Interface mutations in an antibody Fv designed against hydroxymethylpyrimidine/phosphomethylpyrimidine kinase

The target is a Bacillota hydroxymethylpyrimidine/phosphomethylpyrimidine kinase, an enzyme of thiamine biosynthesis, and the sequence used may cover only one domain of it.

Target sequence: MKTVLSIAGTDPSGGAGIQADLKAMTMNGVFAMSAVTALVVQNTTGVKEIIEMTPAFLGAQIDAVFEDIPPDAVKIGMVASCRLIKKIAERLRIYQAKTLW

Starting design: VH: EVQLQESGPSLVKPSQTLSLTCSVTGDLVSSGRRSWIRKFPGNKLEYMGYIYPLARTGYHPSLKSRISITRDTSKNQYYLQLNSVTTEDTATYYCARGGLDYWGQGTSVTVSS VL: DIVLTQSPATLSVTPGDSVSLSCRASQSIYEGLHWYQQKSHESPRLLIKYASERLSGIPSRFSGSGSGTDFTLSINSVETEDFGMYFCQQAGNRLTTFGGGTKLEIK

Computed backbone of the complex, before any changes:
Amino acid sequence: MKTVLSIAGTDPSGGAGIQADLKAMTMNGVFAMSAVTALVVQNTTGVKEIIEMTPAFLGAQIDAVFEDIPPDAVKIGMVASCRLIKKIAERLRIYQAKTLW
Amino acid sequence: EVQLQESGPSLVKPSQTLSLTCSVTGDLVSSGRRSWIRKFPGNKLEYMGYIYPLARTGYHPSLKSRISITRDTSKNQYYLQLNSVTTEDTATYYCARGGLDYWGQGTSVTVSS
Amino acid sequence: DIVLTQSPATLSVTPGDSVSLSCRASQSIYEGLHWYQQKSHESPRLLIKYASERLSGIPSRFSGSGSGTDFTLSINSVETEDFGMYFCQQAGNRLTTFGGGTKLEIK
């Protein structure tokens, strides 16, 4: 079974973000894992509040996945924070991870 | 409280198979990567291989033809089997989990006639 | 394929001295280096992850630095409990490698 890590923010409506990624991957027979970049207060009418993860906490999530079930590939969602993008890139180059579009 | 404990013979004759057990308590053996590492005389460490929760294994290239790592979830144990040992396999053998942040106490194995 | 070369092989110091231990990688591993301590009759203990990230419970006198190919573990004011072997390890690969070790011993 292929394994994939999704690195993205939440979407409580389930239409995007981690929720959508996990659903799509599971429906395609992939063992799906996640690392959350932000918790979002959101519904179909818009985004009301965002709690962004620190780079350290995001890094720890990525490490926990790679130390346990190293993904065959990584999908990166929308990440607006430059400091989170830098942390993601740092870890993925250490792990020599294969990225998806 | 998580504990890993190695067990097995302390003496094995050349050409025989070395079999070691790692007993896991306070954790599920199927939860997380499980590794075997050995330390040779002279303080050199070698990462021997692993087994993942999804049962995929990987082995050091020099050992690939004679090593096997397996697990038994009902006994909460995982195992090292190293075939056709020589005196160069004399070492202290450790089991460890995850990113090697938690190790067993190690078990000393001598390969001698 | 990646070789980690630790130097010096042995450091003899007096408690209170400050020391630096070196680990050099044969090619860039970015920040992907861990440091371990192993005292006599004990299992290895992880001190530093990813070149500079000290684990909870590790004394602040331990620090790590470096990236790419050159890495340093520093111990500010060595204490008697710090004597033993120190190993670097390549992070990030499924099959990892260790350096040859540096022995820190009392002068």
């Amino acid at each position: 079974m292929k394994t994939v890590l999704s690195i993205a923010g939440t979407d409580p409506s389930g239409g995007a973000g981690i929720q959508a990624d996990l659903k799509a991957m599971t429906m395609n027979g992939v063992f799906a894992m996640s690392a959350v970049t932000a918790l979002v207060v959101q519904n179909t009418t818009g985004v009301k509040e965002i709690i962004e993860m620190t780079p350290a906490f995001l890094g720890a999530q990525i490490d926990a996945v790679f130390e346990d079930i190293p993904p065959d590939a990584v999908k990166i969602g929308m990440v607006a924070s430059c400091r989170l993008i830098k942390k993601i890139a740092e870890r993925l180059r250490i792990y020599q991870a294969k990225t998806l579009w | 409280e998580v504990q890993l404990q190695e067990s097995g013979p302390s003496l094995v004759k050349p050409s025989q198979t070395l079999s070691l057990t790692c007993s896991v308590t306070g954790d599920l053996v199927s939860s997380g990567r499980r590794s075997w590492i050995r330390k040779f005389p002279g303080n050199k460490l070698e990462y021997m291989g692993y087994i993942y929760p999804l049962a995929r294994t990987g082995y050091h290239p020099s050992l690939k033809s004679r090593i096997s790592i397996t697990r038994d979830t009902s006994k909460n144990q995982y195992y090292l089997q190293l075939n056709s040992v020589t005196t160069e396999d004399t070492a202290t053998y450790y089991c460890a989990r995850g990113g090697l942040d938690y190790w067993g106490q190690g078990t000393s194995v001598t390969v001698s006639s | 394929d990646i070789v980690l070369t630790q130097s010096p092989a042995t450091l003899s110091v007096t408690p209170g001295d400050s020391v630096s231990l070196s680990c050099r990688a044969s090619q860039s591993i970015y920040e992907g280096l861990h440091w371990y301590q192993q005292k006599s009759h004990e299992s290895p203990r992880l001190l530093i992850k990813y070149a500079s990230e000290r684990l909870s419970g590790i004394p602040s006198r331990f620090s790590g630095s470096g990236s790419g190919t050159d890495f340093t573990l520093s111990i500010n004011s060595v204490e008697t409990e710090d004597f033993g072997m120190y190993f670097c390890q390549q992070a990030g690969n499924r099959l990892t490698t260790f350096g040859g070790g540096t022995k820190l011993e009392i002068k």

The site includes an acidic helix (D63, E67, D68), the loop that follows it (I69 to D72) and a second helix mixing charged and hydrophobic residues (E90, R91, R93, I94, Y95). The N-terminus and the strand residue F31 lie alongside. Target residues carry no prefix, while H: and L: mark the binder's heavy and light chains, each numbered sequentially. All structures and rankings here come from computation, and none has been measured in an experiment. Each mutant is built on, and compared with, the best design so far, called the template.

H:R56H + L:R94F ranks far lower than the starting design. Both arginines, in CDR-H2 and CDR-L3, form salt bridges with D72, and they hydrogen bond to the backbones of M1 and P70, respectively. The mutant cannot be placed reliably on the target. Losing positive charge around D72 is a likely cause, although the two mutations cannot be separated.

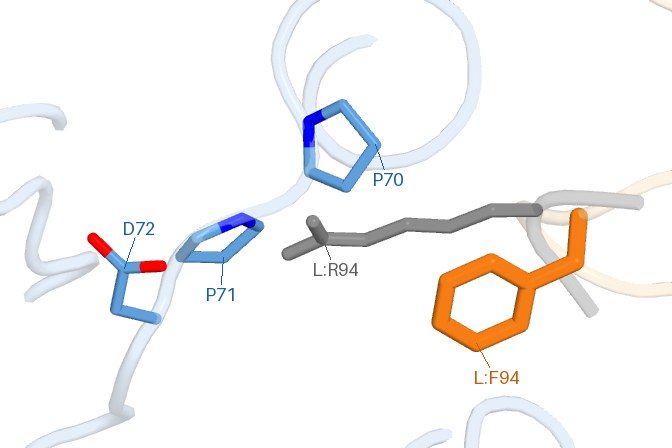
L:R94F beside P70, P71 and D72, with the old side chain in gray, the new one in orange and target residues in blue. The close-ups each come from a single predicted structure, whose polar contacts are dashed; only those that persist from model to model count as bonds in the text.

H:G99P ranks higher and becomes the template. The CDR-H3 glycine only grazes E67, whereas proline rests against it, and H:L54 also gains contact with I69. The ring probably fills a small gap and may stiffen the loop in a suitable shape.

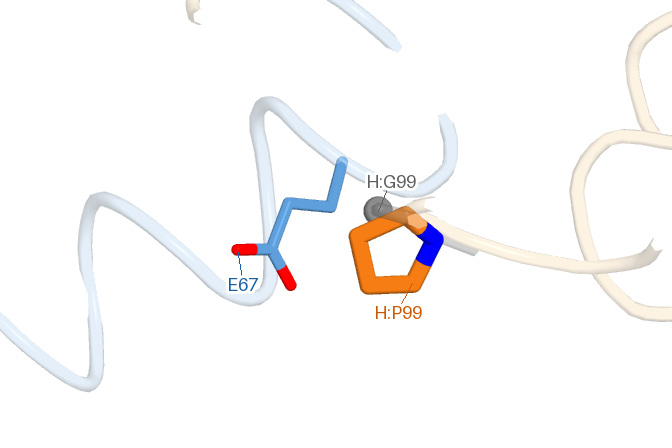
H:G99P next to target E67.

With L:G32L, the design ranks far worse. This CDR-L1 glycine lies just within reach of I94, and the leucine mutant has no dependable predicted pose. There may be no room for a large side chain here.

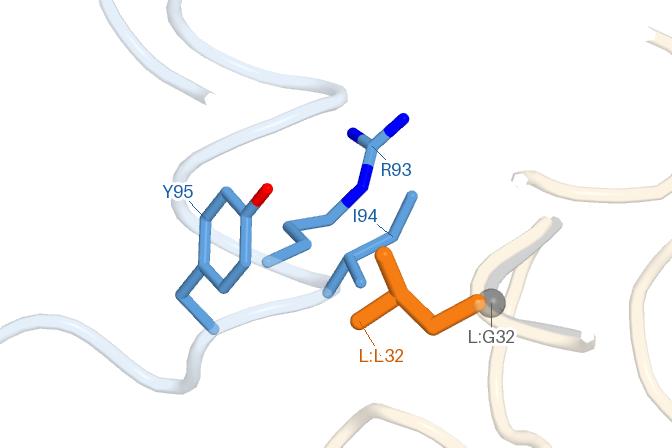
L:G32L laid onto the template's pose, with R93, I94 and Y95.

L:E31W + L:A91Y also ranks far lower. The original residues, in CDR-L1 and CDR-L3, both make only glancing contact with I94. The mutant's placement is too uncertain to assign new contacts, but one or both aromatic rings plausibly crowd that helix.

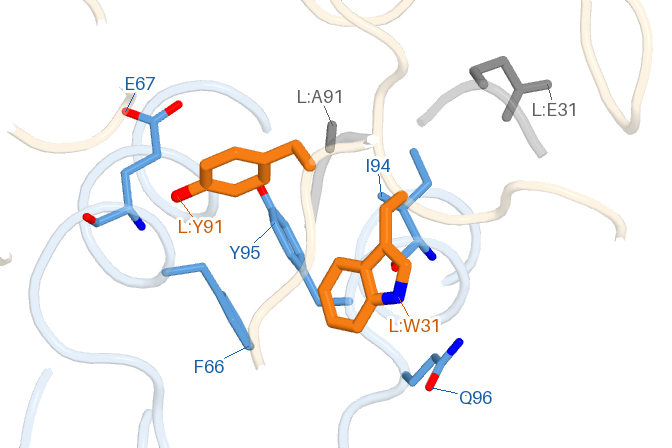
L:E31W + L:A91Y overlaid on the template's pose, near F66, E67, I94, Y95 and Q96.

H:L54I + L:Y50Q ranks lower than the template. In CDR-H2, isoleucine keeps the leucine's packing against F31 and I69. In CDR-L2, the tyrosine lies against D63, R91, I94 and Y95 and hydrogen bonds to E67 and Y95, whereas glutamine retains only the bond to Y95. The missing ring is the more obvious suspect, but heavy-chain contacts around E67 and D68 also rearrange, and neither mutation is isolated.

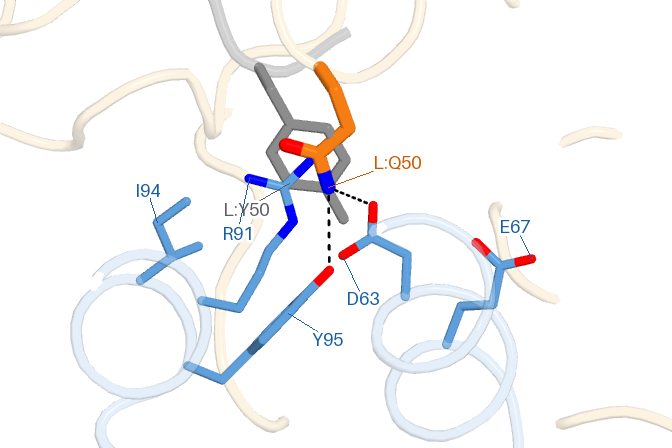
L:Y50Q among D63, E67, R91, I94 and Y95.

The single mutation L:G92E ranks far worse. The CDR-L3 glycine brushes I94 and Y95, and with glutamate no trustworthy complex emerges. Added bulk, a charge beside hydrophobic residues or the loss of glycine's backbone freedom could each be responsible.

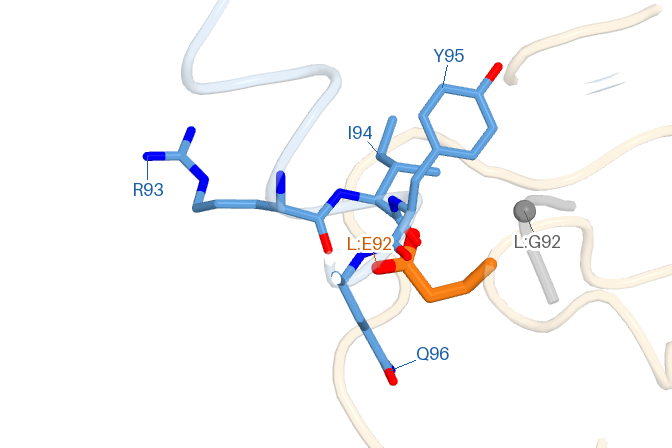
L:G92E superimposed on the template's pose, with R93, I94, Y95 and Q96.

L:Y50L ranks lower. Leucine packs only against I94, giving up the tyrosine's wider contact and its hydrogen bonds to E67 and Y95. Farther away, H:L54 loses F31, and L:R94 loses its packing with P70 and its salt bridge to D72. Hydrophobicity alone appears insufficient at this position, where a broad ring with a polar group can span both helices.

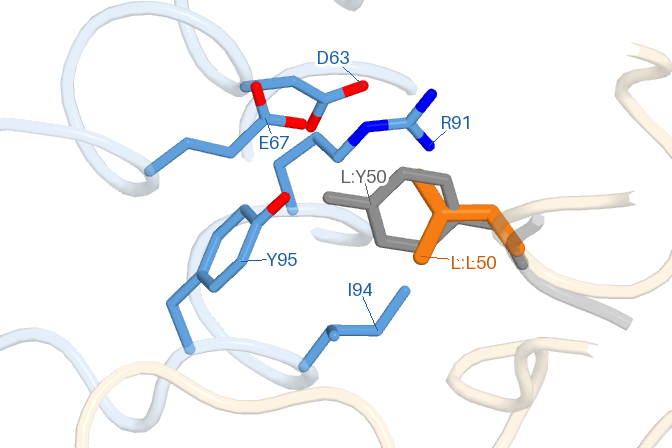
L:Y50L with D63, E67, R91, I94 and Y95.

H:L54G leaves the design ranking worse. Glycine makes no lasting contact where leucine meets F31 and I69, and the binder shifts. New salt bridges form to E67, K87 and R93, but H:P53 leaves I69, and the hydrogen bonds from H:G32 to D68 and H:R56 to M1 disappear. The leucine seems to provide a hydrophobic anchor that the extra charge pairs do not replace.

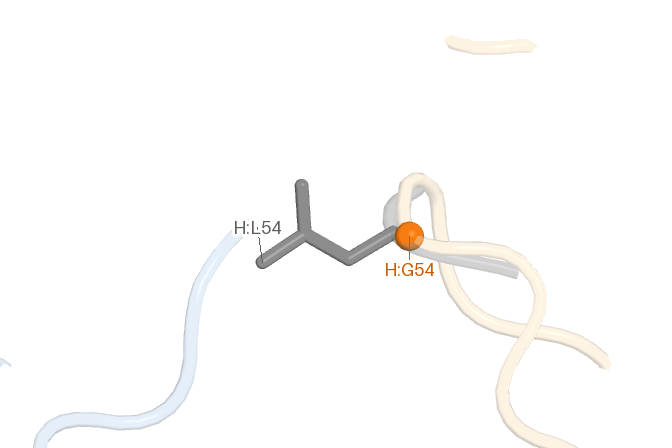
H:L54G, with the template binder laid onto the mutant's pose.

H:Y52D + L:Y30Q ranks far higher, and both mutations are carried forward. The CDR-H2 tyrosine packs against P70, while aspartate only skims D68, I69 and P70. In CDR-L1, glutamine keeps the contact with R93 but loses I94. These reduced contacts do not explain the gain. However, H:R56 trades its bond to the M1 backbone for packing against T3 and hydrogen bonds to T3 and the P70 backbone. The smaller, acidic H:D52 may help the arginine settle there, though neither mutation is tested alone.

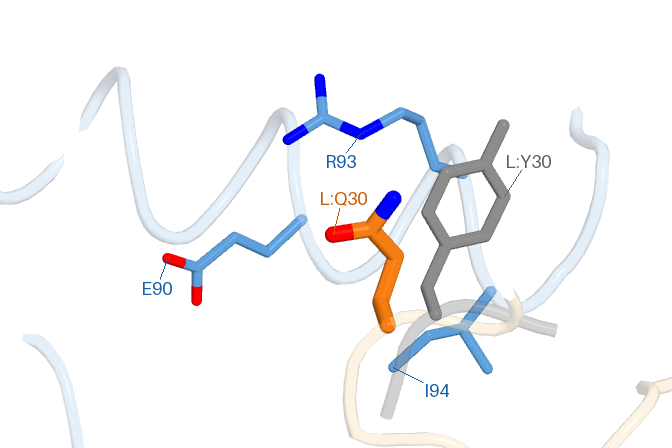
L:Y30Q beside E90, R93 and I94.

Against this new template, H:R34W + H:R56K ranks lower. Neither residue at the CDR-H1 position contacts the target consistently. H:K56 preserves the salt bridge to D72 but bonds to the M1 backbone in place of T3 and P70, while H:Y50 picks up contact with P70. Lysine may be unable to reproduce arginine's spread of hydrogen bonds, although an indirect effect of the tryptophan remains possible.

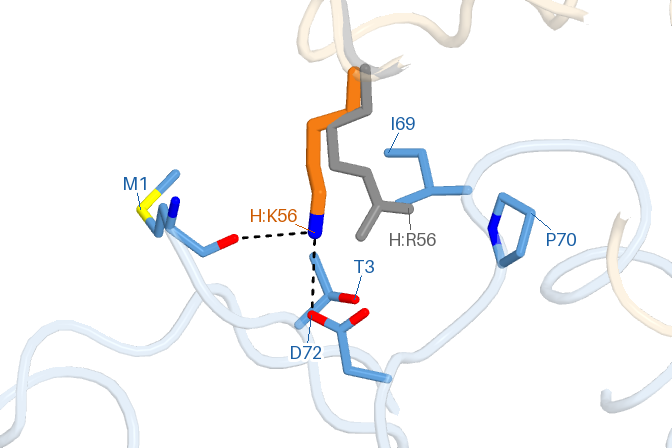
H:R56K with M1, T3, I69, P70 and D72.

H:L54F + H:R56K ranks far worse. Phenylalanine retains F31 and I69 and extends to T3, while lysine keeps only the D72 salt bridge. The added packing evidently does not rescue the pair. Lost arginine hydrogen bonds probably contribute, and the larger ring may carry its own cost.

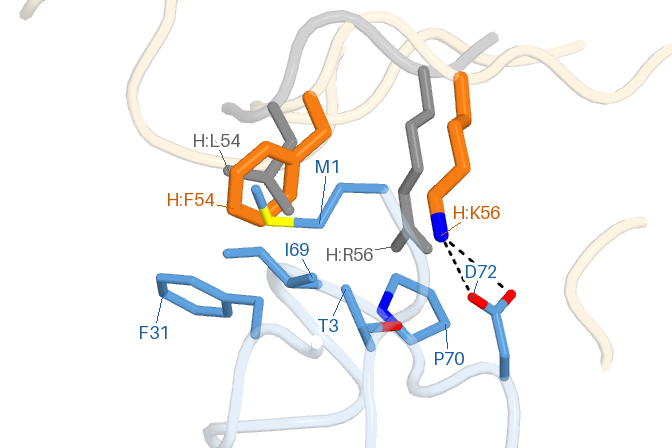
H:L54F + H:R56K near M1, T3, F31, I69, P70 and D72.

The pair H:R33K + H:P53K ranks far lower too. In CDR-H1, lysine exchanges the arginine's contact with P70 for packing and a backbone hydrogen bond at D68. In CDR-H2, lysine keeps the proline's contact with I69 but not D68, and H:R56 no longer packs against T3. These modest changes hardly account for so large a drop, which may instead reflect the loss of proline's restraint on the loop.

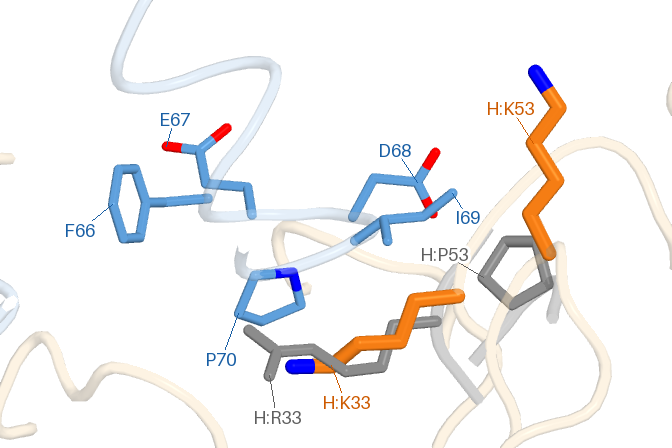
H:R33K + H:P53K along target residues F66 to P70.

For H:G32T + H:R56N, the ranking is far worse. Threonine, like the CDR-H1 glycine, scarcely reaches D68. Asparagine bonds to the M1 backbone but loses the arginine's interactions with T3, P70 and D72. A short, neutral side chain seems poorly suited to this spot, though the threonine may share the blame.

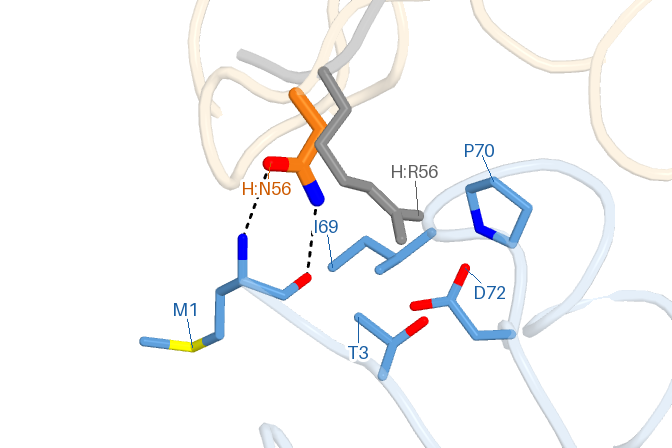
H:R56N with M1, T3, I69, P70 and D72.

H:G58Y + L:N93P ranks better and takes over as the template. Neither glycine nor tyrosine at the CDR-H2 position holds a contact with the target. In CDR-L3, asparagine packs against F66 and Y95 and bonds to the Y95 backbone, whereas proline lies against Q96. The adjacent L:R94 also loses its packing with P70. The contacts do not explain the improvement, and either mutation might act by stabilizing its loop.

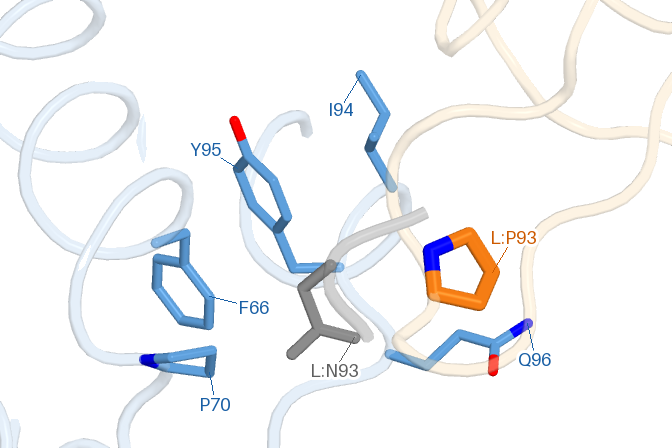
L:N93P among F66, P70, I94, Y95 and Q96.

L:Q30Y + L:Y50W ranks about level with the template and is not kept. The restored L:Y30 adds a hydrogen bond to R93 and contact with I94. Tryptophan keeps D63 and Y95 and adds I94, but lacks the tyrosine's hydrogen bonds to E67 and Y95. Elsewhere, H:R33 gains contact with E67 and L:E53 loses its salt bridge to R91. The gains and losses may cancel.

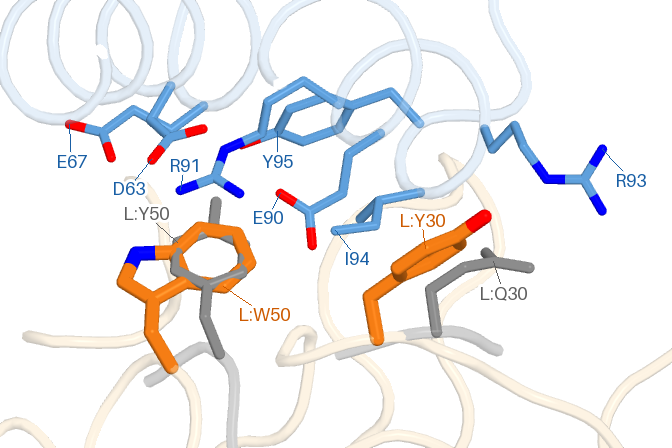
L:Q30Y + L:Y50W with D63, E67, E90, R91, R93, I94 and Y95.

The best design overall carries H:Y52D + H:G58Y + H:G99P + L:Y30Q + L:N93P. It ranks far higher than the starting design, and its interface is predicted with confidence.

Final design: VH: EVQLQESGPSLVKPSQTLSLTCSVTGDLVSSGRRSWIRKFPGNKLEYMGYIDPLARTYYHPSLKSRISITRDTSKNQYYLQLNSVTTEDTATYYCARGPLDYWGQGTSVTVSS VL: DIVLTQSPATLSVTPGDSVSLSCRASQSIQEGLHWYQQKSHESPRLLIKYASERLSGIPSRFSGSGSGTDFTLSINSVETEDFGMYFCQQAGPRLTTFGGGTKLEIK

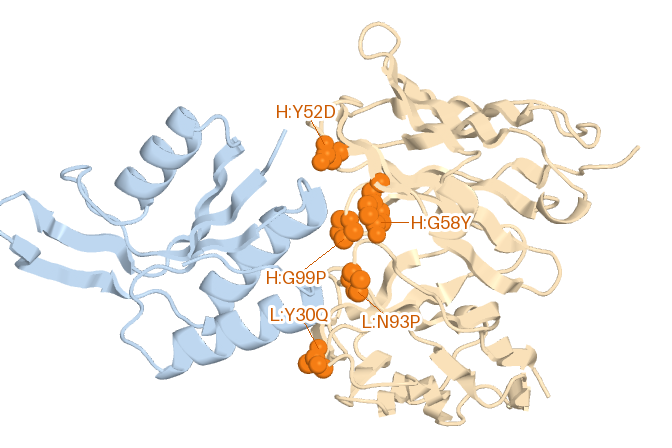
The final complex, with the target in pale blue, the binder in pale orange and side chains that differ from the start as orange spheres.

Against this target, the predictions favor arginines around D72, with H:R56 also reaching T3 and both it and L:R94 bonding to the P70 backbone. They favor a medium-sized hydrophobic residue such as H:L54 against F31 and I69, and an aromatic residue such as L:Y50 between the helices, where tryptophan may be tolerated. H:P99 against E67 is the only gain traced to a single mutation. H:D52 with L:Q30, and H:Y58 with L:P93, are supported only as pairs. H:P53 on D68 and I69, and the salt bridges from L:K49 to E67 and L:E53 to R91, also line the modelled interface but are not tested individually.

The predictions disfavor replacing L:G32 with a bulky residue or L:G92 with an acidic one, and adding aromatic rings at L:E31 and L:A91 together, so light contact near I94 should not be read as spare room. They also argue against removing the side chain of H:L54 or the ring of L:Y50. Every mutant that replaces H:R56 ranks lower, always alongside another mutation, which suggests keeping arginine's shape there as well as its charge.